# Side-chain swaps in an antibody Fv modelled against hydroxymyristoyl-ACP dehydratase

The surface covered by the binder lay mostly near the N-terminus of the target, a hydroxymyristoyl-ACP dehydratase from an unclassified Proteiniphilum. It comprised a short helix, an exposed strand and its neighbours, and the end of a second helix with the adjoining loop. The binder was an antibody Fv with a heavy chain (HC) and a light chain (LC). All structures and binding effects were computed, and none was measured.

Target sequence: MWIDNYFTINRKSRIENADIYDVELNPDSEIYKGHFPGEPVSPGVCSIGMIVACASRSIGSPLEIHKISRCRFLSVISPQNKPDLQIRIELTDAVLADKKPGKVYQIEASIKHKELVCLSLKGELAERSGEV

Starting design: VH: QVQLQQSDAELVKPGASVKISCKASGYIDNLYKIHWVKQKPEQGLEWIGYIAINTGFTKYNEKFKGKATLTADKSSSTAYMQLNSLTSEDSAVYFCKMEVDHYWGQGTTLTVSS VL: DIVMTQSQKFMSTSLGNRVSVTCKASQNINNYLAWFQQKPGQSPKTLIYSANNRHSGVPDRFTGSGSGTDFTLTINNVQSEDLAEYFCQQDYNKLYTFGGGTKLEIK

Structure prediction before any mutation:
Amino acid sequence: MWIDNYFTINRKSRIENADIYDVELNPDSEIYKGHFPGEPVSPGVCSIGMIVACASRSIGSPLEIHKISRCRFLSVISPQNKPDLQIRIELTDAVLADKKPGKVYQIEASIKHKELVCLSLKGELAERSGEV
Amino acid sequence: QVQLQQSDAELVKPGASVKISCKASGYIDNLYKIHWVKQKPEQGLEWIGYIAINTGFTKYNEKFKGKATLTADKSSSTAYMQLNSLTSEDSAVYFCKMEVDHYWGQGTTLTVSS
Amino acid sequence: DIVMTQSQKFMSTSLGNRVSVTCKASQNINNYLAWFQQKPGQSPKTLIYSANNRHSGVPDRFTGSGSGTDFTLTINNVQSEDLAEYFCQQDYNKLYTFGGGTKLEIK
Repeated sequence: MWIDNYFTINRKSRIENADIYDVELNPDSEIYKGHFPGEPVSPGVCSIGMIVACASRSIGSPLEIHKISRCRFLSVISPQNKPDLQIRIELTDAVLADKKPGKVYQIEASIKHKELVCLSLKGELAERSGEV
Repeated sequence: QVQLQQSDAELVKPGASVKISCKASGYIDNLYKIHWVKQKPEQGLEWIGYIAINTGFTKYNEKFKGKATLTADKSSSTAYMQLNSLTSEDSAVYFCKMEVDHYWGQGTTLTVSS
Repeated sequence: DIVMTQSQKFMSTSLGNRVSVTCKASQNINNYLAWFQQKPGQSPKTLIYSANNRHSGVPDRFTGSGSGTDFTLTINNVQSEDLAEYFCQQDYNKLYTFGGGTKLEIK
């Protein structure tokens, strides 16, 4: 809900095993003013949130972080200096080695500004155990 | 299954205004733009502009600035286009289109008749 | 302004044939191109997006190719239901511009 007003997805394409999302940051979002009642948010959390939102759209269901294996913050992302980004999402079914029921996906993702990689992420996303 | 449902055809007099709606359903988020497109009989397609549903941000084709006003209701996932100071040149079918998933609305026919 | 040109306004073919509809951009638009089909009195249906990605439910006899400035929609094994007008559209600069259309007749 709150995350859905700080960026917009302009375009999706698919190349081999990855979805590429062209996204546009909203410089007027309250998140960038450092105020968000009841839920403190940082730029890093916003970037991961964008990855999760795009991955959820790729699957067609809400996802959440299950595990982060590696996350590298390589360049600062802000709407003032990097308003347009490409988010690469590669998802594969995780091999459930004695894990609980429910779908889990291995994710390899990156956020780029033009050719500059700003963030890379490896981990696992799970379908949210939602209110039915 | 994504669907865009547009409001019904309109028959109006010159000088009037009209407001056309486009309701999106089947999405899990509001992270998209709705584009508006004009098509006159036996003529090509013209881009009018877009609105980002989640932010309300708009961009217009210069040709349509002052003619069209784009708004949205985020809570109902509905985009609106108001056309002002109508003339016979505004008689056309108007489409909404989802950018990311490339779905088209069914079209709204506008007839401006004296 | 990015101009999209479809040089052939009309094409005629027979059932089972292969046809190619072409579209040229006035500048490099990478792969930011979509193809739609429109039958009389109907809304457009997207066939191809991002130059070569087939839209959901589109038969695999429709293929898109090209990048940069020259793009092609190929229809293999033309069927009677393919009688329609075909348009290209670019979205490279967050704006839309459309080709003039190509009407396909079958006979």

Numbering is sequential along each chain. Binder residues are marked HC or LC, and unmarked residues belong to the target. Each round was built on and compared with the baseline, the best design up to that point, which was initially the starting design.

## 1. LC position 32

Swapping LC tyrosine 32 to phenylalanine was predicted to be tolerated, and the baseline stayed as it was. In CDR-L1, the tyrosine had packed against Arg11 and hydrogen-bonded to Asp22. Phenylalanine kept the packing but lacked the hydroxyl for that bond, which therefore seemed dispensable.

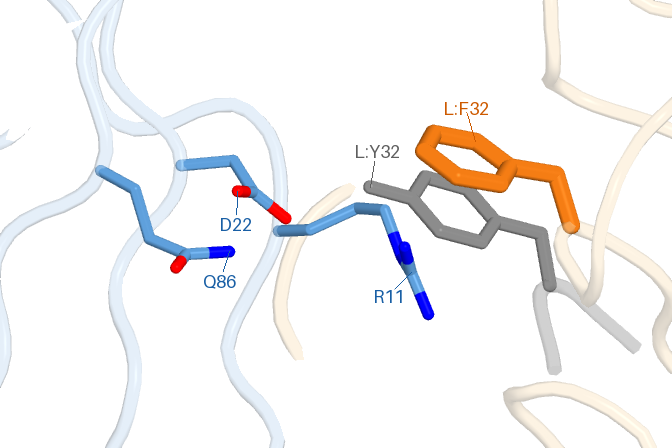
LC tyrosine 32 to phenylalanine near Arg11, Asp22 and Gln86, with the old side chain gray, the new one orange and target residues blue. In every panel, a dashed line is a polar contact in that particular model; the text goes by what most predictions agree on, which may be fewer bonds.

## 2. HC positions 29 and 33

With HC aspartate 29 to glutamate and HC lysine 33 to alanine, predicted binding was weaker, and both swaps were dropped. In CDR-H1, the aspartate's salt bridge to Arg57 gave way to a glancing contact. Alanine could not replace the lysine's packing on Thr8, hydrogen bond to Asn10 or salt bridge to Glu24. Losing two charge pairs plausibly explained the result, although their separate costs were unknown.

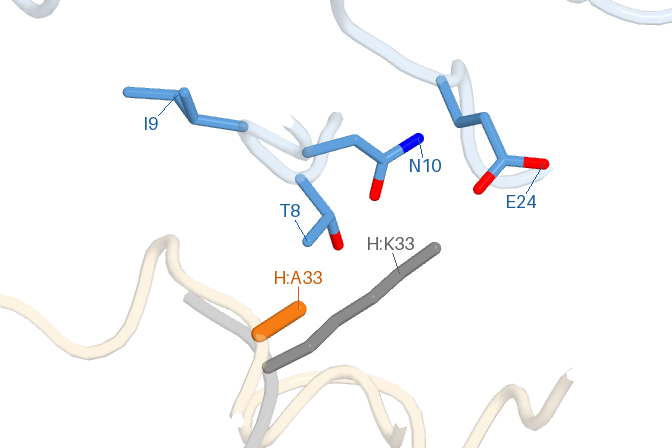
HC lysine 33 to alanine beside Thr8, Ile9, Asn10 and Glu24.

## 3. LC position 94

Changing LC lysine 94 to leucine left predicted binding about the same and was not adopted. This CDR-L3 residue exchanged salt bridges with Glu24 and Asp84 for packing against Asn10. Exposed salt bridges compete with water and often contribute little, which may be why a nonpolar contact could stand in for them.

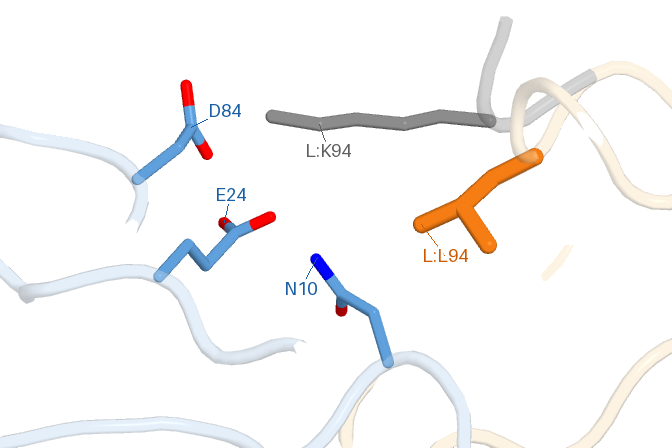
LC lysine 94 to leucine with Asn10, Glu24 and Asp84.

## 4. HC position 32

The swap of HC tyrosine 32 to asparagine was predicted to be damaging and was discarded. The tyrosine had only grazed Thr8, Ile9 and Arg57, and asparagine grazed Arg57 alone. However, HC Lys33 and HC Asn54 lost interactions with Thr8, and HC Val100 no longer packed on Arg57. The ring may thus have supported neighbouring residues more than it engaged the target.

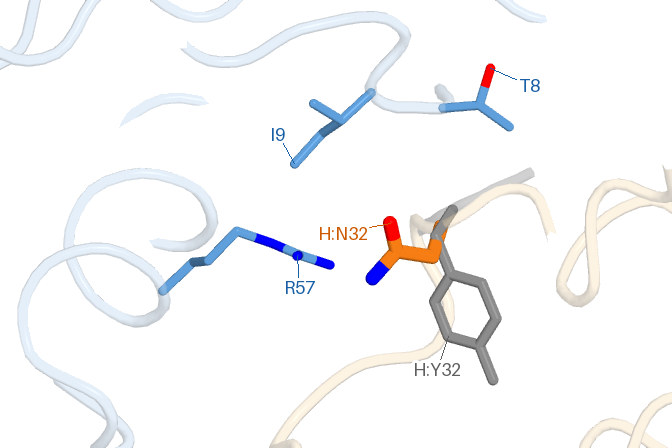
HC tyrosine 32 to asparagine near Thr8, Ile9 and Arg57.

## 5. HC position 31

HC leucine 31 to asparagine was predicted to be tolerated, leaving the baseline unchanged. The CDR-H1 leucine had packed against Asp4, Phe7 and Ile9 while its main chain hydrogen-bonded to that of Ile9. Asparagine preserved all of this and added hydrogen bonds to the backbone of Asp4 and Phe7. The site evidently accepted a polar group, though the cost of removing water from the amide may have offset the new bonds.

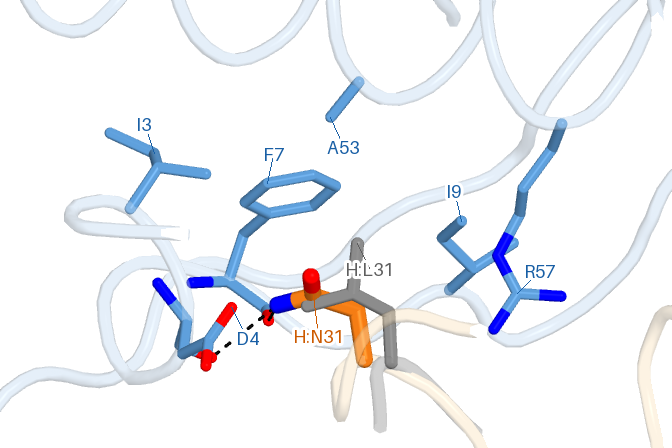
HC leucine 31 to asparagine among Ile3, Asp4, Phe7 and Ile9.

## 6. HC positions 31 and 101

Combining HC leucine 31 to glutamine with HC aspartate 101 to tyrosine weakened predicted binding, so neither was kept. Glutamine bonded to the backbone of Ile3 and Phe7 and retained the main-chain bond to Ile9, but stopped packing on that residue. In CDR-H3, tyrosine made only marginal contact with Arg57, where aspartate had formed a salt bridge. Either loss could have been responsible.

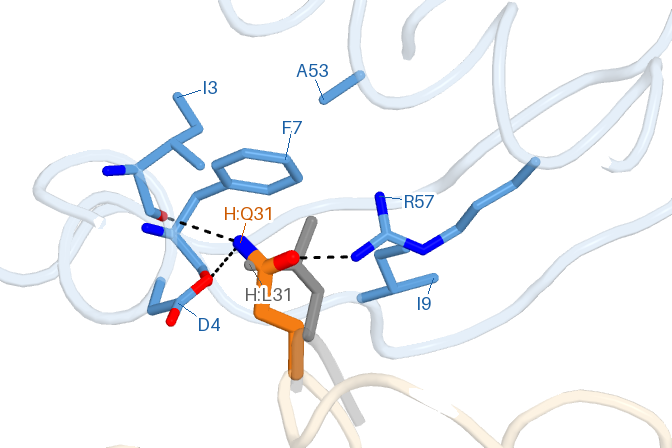
HC leucine 31 to glutamine among Ile3, Asp4, Phe7 and Ile9.

## 7. HC positions 30 and 31, LC position 32

Together, HC asparagine 30 to phenylalanine, HC leucine 31 to valine and LC tyrosine 32 to histidine were predicted to be damaging, and the baseline stood. Phenylalanine, like the asparagine before it, merely brushed Asp4, while valine reproduced the leucine's contacts. Histidine kept the packing on Arg11 and hydrogen-bonded to it instead of Asp22. These modest changes did not clearly explain the decline.

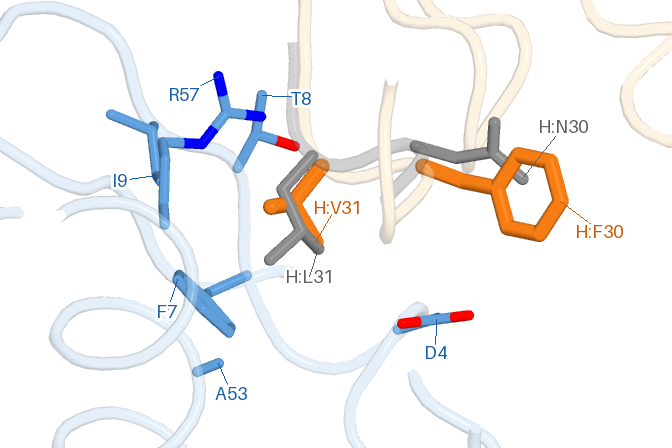
HC leucine 31 to valine and HC asparagine 30 to phenylalanine near Asp4, Phe7, Thr8 and Ile9.

## 8. HC position 31 and LC position 53

For HC leucine 31 to asparagine with LC asparagine 53 to glutamine, predicted binding was weaker, and the pair was set aside. In CDR-L2, glutamine maintained the hydrogen bond to the Arg14 backbone. HC Asn31 still engaged Phe7 and Ile9, but lacked the Asp4 packing and extra hydrogen bonds seen in round 5. LC Asp91 also lost its salt bridge to Arg11, although the same loss had been tolerated in round 1, so the cause remained uncertain.

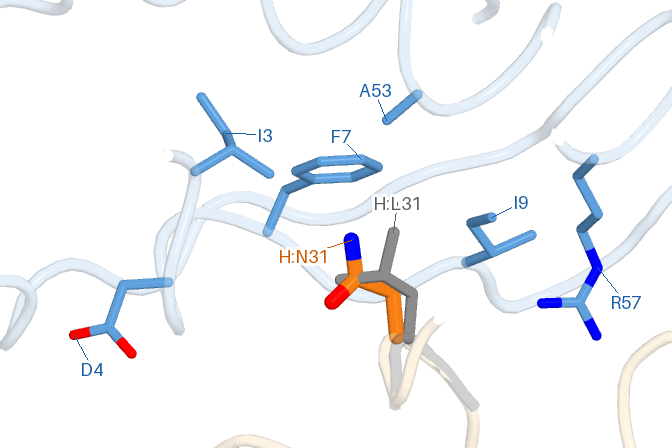
HC leucine 31 to asparagine shown with Asp4, Phe7 and Ile9.

## 9. HC position 55 and LC position 53

HC threonine 55 to asparagine and LC asparagine 53 to glutamine were jointly predicted to be tolerated, and neither entered the baseline. In CDR-H2, one small polar residue replaced another, with both lying at the fringe of Asn5, Thr8 and Asn26. The glutamine again bonded to the Arg14 backbone, suggesting that either amide could serve there.

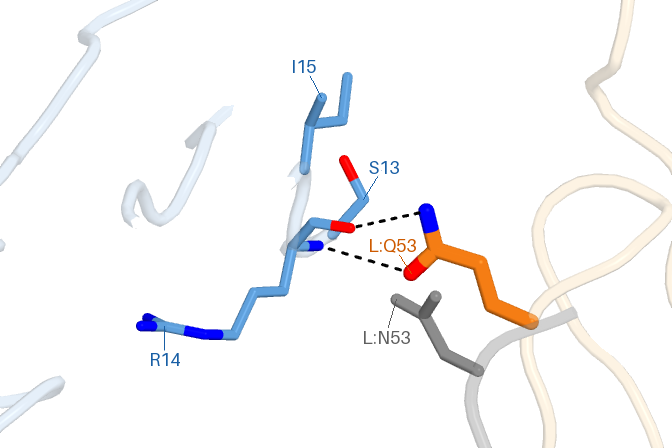
LC asparagine 53 to glutamine alongside Ser13, Arg14 and Ile15.

## 10. HC position 55

Swapping HC threonine 55 to leucine was predicted to be advantageous, and this design became the baseline. Leucine packed against Asn5, Thr8 and Asn26, which threonine and asparagine had scarcely reached. Even polar residues offer carbon surfaces, and the larger aliphatic side chain probably filled the space between them. The gain came despite the loss of a salt bridge between framework residue HC Lys74 and Asp4.

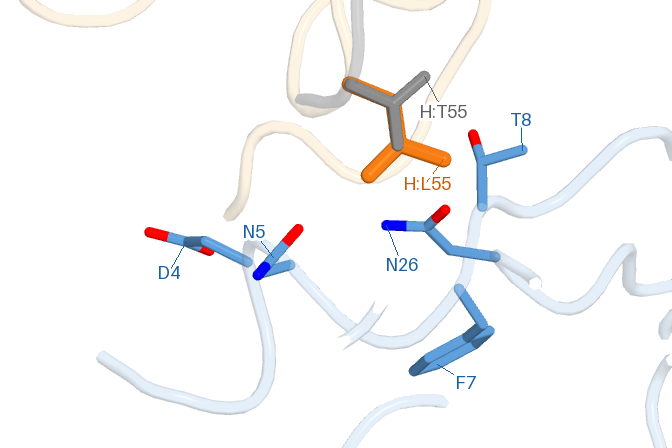
HC threonine 55 to leucine facing Asn5, Thr8 and Asn26.

## 11. HC position 31 and LC position 94

Predicted binding was stronger with HC leucine 31 to arginine and LC lysine 94 to tyrosine, and both were carried forward. Arginine kept the packing on Phe7 and Ile9 and the main-chain bond to Ile9, adding a salt bridge to Asp4 and a hydrogen bond to the Ile3 backbone. Its long aliphatic stem and charged tip appeared to suit this partly nonpolar, partly acidic site.

The tyrosine gave up the salt bridges to Glu24 and Asp84 but packed against Asn10, Arg11 and Asp22. It also hydrogen-bonded to Asp22, a bond that LC Tyr32 lost. Neither swap was tested alone, so the credit could not be divided.

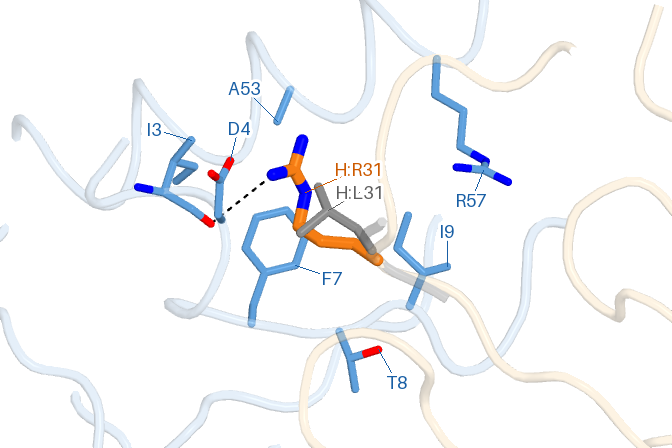
HC leucine 31 to arginine with Ile3, Asp4, Phe7 and Ile9.

## 12. HC positions 57 and 99, LC position 53

The combination of HC phenylalanine 57 to lysine, HC glutamate 99 to asparagine and LC asparagine 53 to glutamine was predicted to be advantageous and became the baseline. In CDR-H2, lysine retained the phenylalanine's packing on Glu24 and added a complementary charge, forming a salt bridge. In CDR-H3, the glutamate had rested against Arg11, whereas asparagine hydrogen-bonded to the backbone of Ile9 and Asn10. An amide can donate to backbone carbonyls, which a carboxylate cannot. The glutamine still packed on Arg14 but lost the hydrogen bond there, making the HC swaps the likelier, though unproven, source of the gain.

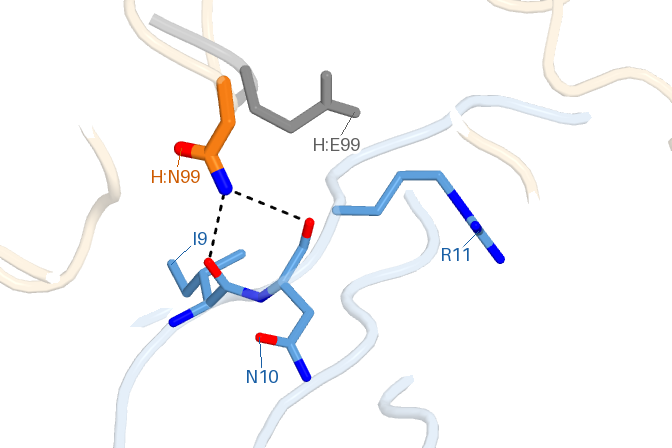
HC glutamate 99 to asparagine beside Ile9, Asn10 and Arg11.

## 13. HC position 54

HC asparagine 54 to histidine gave weaker predicted binding and was not retained. This CDR-H2 residue kept its hydrogen bonds to Thr8 and to the backbone of Asp4 and Phe7, and even gained packing on Thr8, so its own contacts did not explain the outcome. The bulkier ring may have disturbed CDR-H1, since HC Asp29 lost a backbone hydrogen bond with Arg57 and HC Arg31 lost its bond to Ile3.

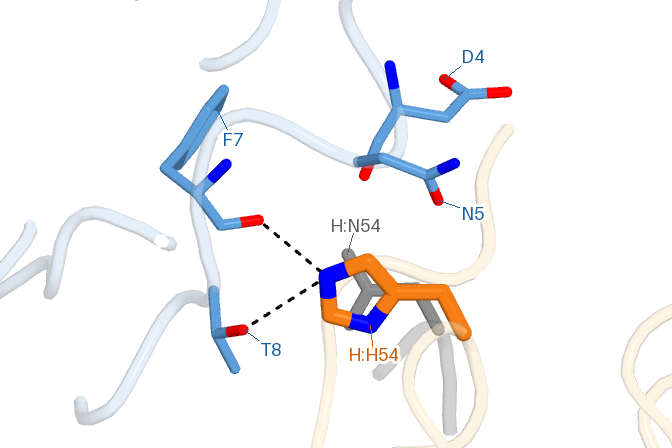
HC asparagine 54 to histidine near Asp4, Asn5, Phe7 and Thr8.

## 14. HC positions 32 and 55

Pairing HC tyrosine 32 to isoleucine with HC leucine 55 to proline was predicted to be damaging, and the baseline was kept. Isoleucine made only a faint contact with Arg57, as asparagine had in round 4. Proline gave up the leucine's packing on Asn5, Thr8 and Asn26, and the adjacent HC Asn54 lost its bonds to Phe7 and Thr8. A shorter side chain and a constrained backbone could explain this, but removing the tyrosine may also have contributed.

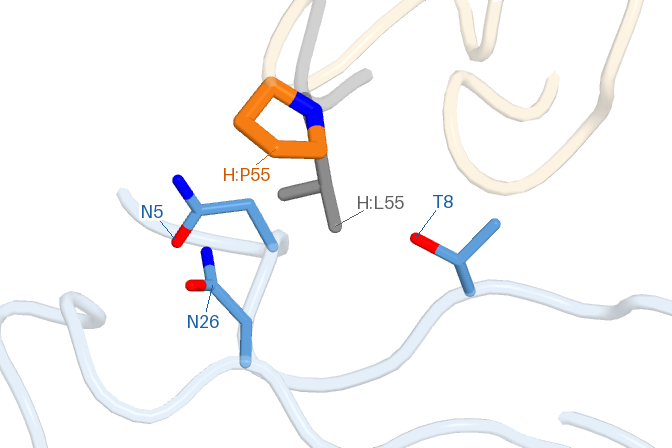
HC leucine 55 to proline facing Asn5, Thr8 and Asn26.

## 15. HC positions 29 and 101

With HC aspartate 29 to glutamate and HC aspartate 101 to asparagine, predicted binding was essentially unchanged, and the swaps were not adopted. Unlike in round 2, glutamate kept the salt bridge to Arg57, along with the backbone hydrogen bond. Asparagine replaced the other salt bridge to Arg57 with a hydrogen bond. One acidic partner and one neutral polar partner apparently sufficed in this background.

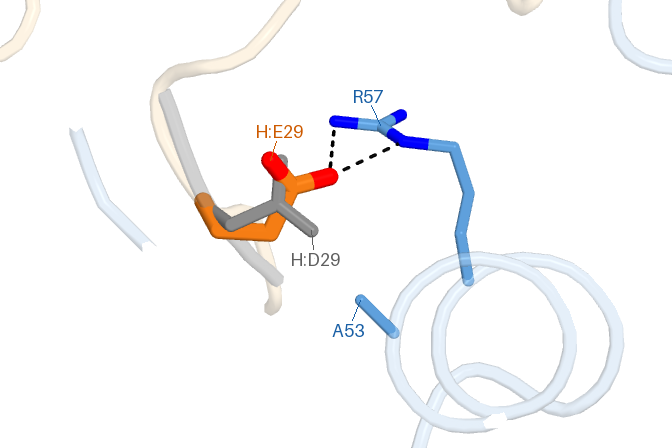
HC aspartate 29 to glutamate near Ala53 and Arg57.

## Final design and preferences of the target

The best design came from round 12. It carried HC Arg31, HC Leu55, HC Lys57, HC Asn99, LC Gln53 and LC Tyr94. Its interface was modelled with confidence, and its predicted binding was far stronger than that of the starting design.

Final design: VH: QVQLQQSDAELVKPGASVKISCKASGYIDNRYKIHWVKQKPEQGLEWIGYIAINLGKTKYNEKFKGKATLTADKSSSTAYMQLNSLTSEDSAVYFCKMNVDHYWGQGTTLTVSS VL: DIVMTQSQKFMSTSLGNRVSVTCKASQNINNYLAWFQQKPGQSPKTLIYSANQRHSGVPDRFTGSGSGTDFTLTINNVQSEDLAEYFCQQDYNYLYTFGGGTKLEIK

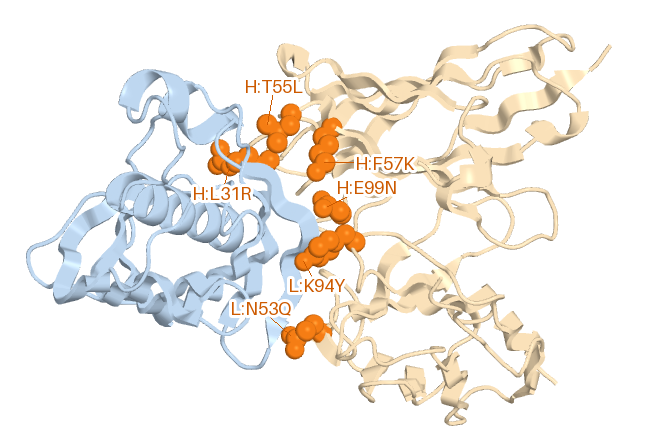
The final complex, with the target pale blue, the binder pale orange and side chains that differ from the start as orange spheres.

The predictions favored hydrogen bonding to the target's exposed backbone between Ile3 and Asn10, through the main chain of HC residue 31 and compact amides at HC positions 54 and 99. They favored an aliphatic side chain at HC position 55 that reached Asn5, Thr8 and Asn26, the only gain traced to a single swap. Charges were complementary in the best model: HC Arg31 met Asp4, HC Lys57 met Glu24, and HC Asp29 and HC Asp101 met Arg57. HC Lys33 bonded to Asn10, while aromatic rings at LC positions 32 and 94 packed around Arg11.

The predictions argued against replacing HC Tyr32, despite its sparse contacts, and against histidine at HC position 54. Alanine at HC position 33, proline at HC position 55 and tyrosine at HC position 101 also appeared unfavorable, although each was tested only alongside another swap.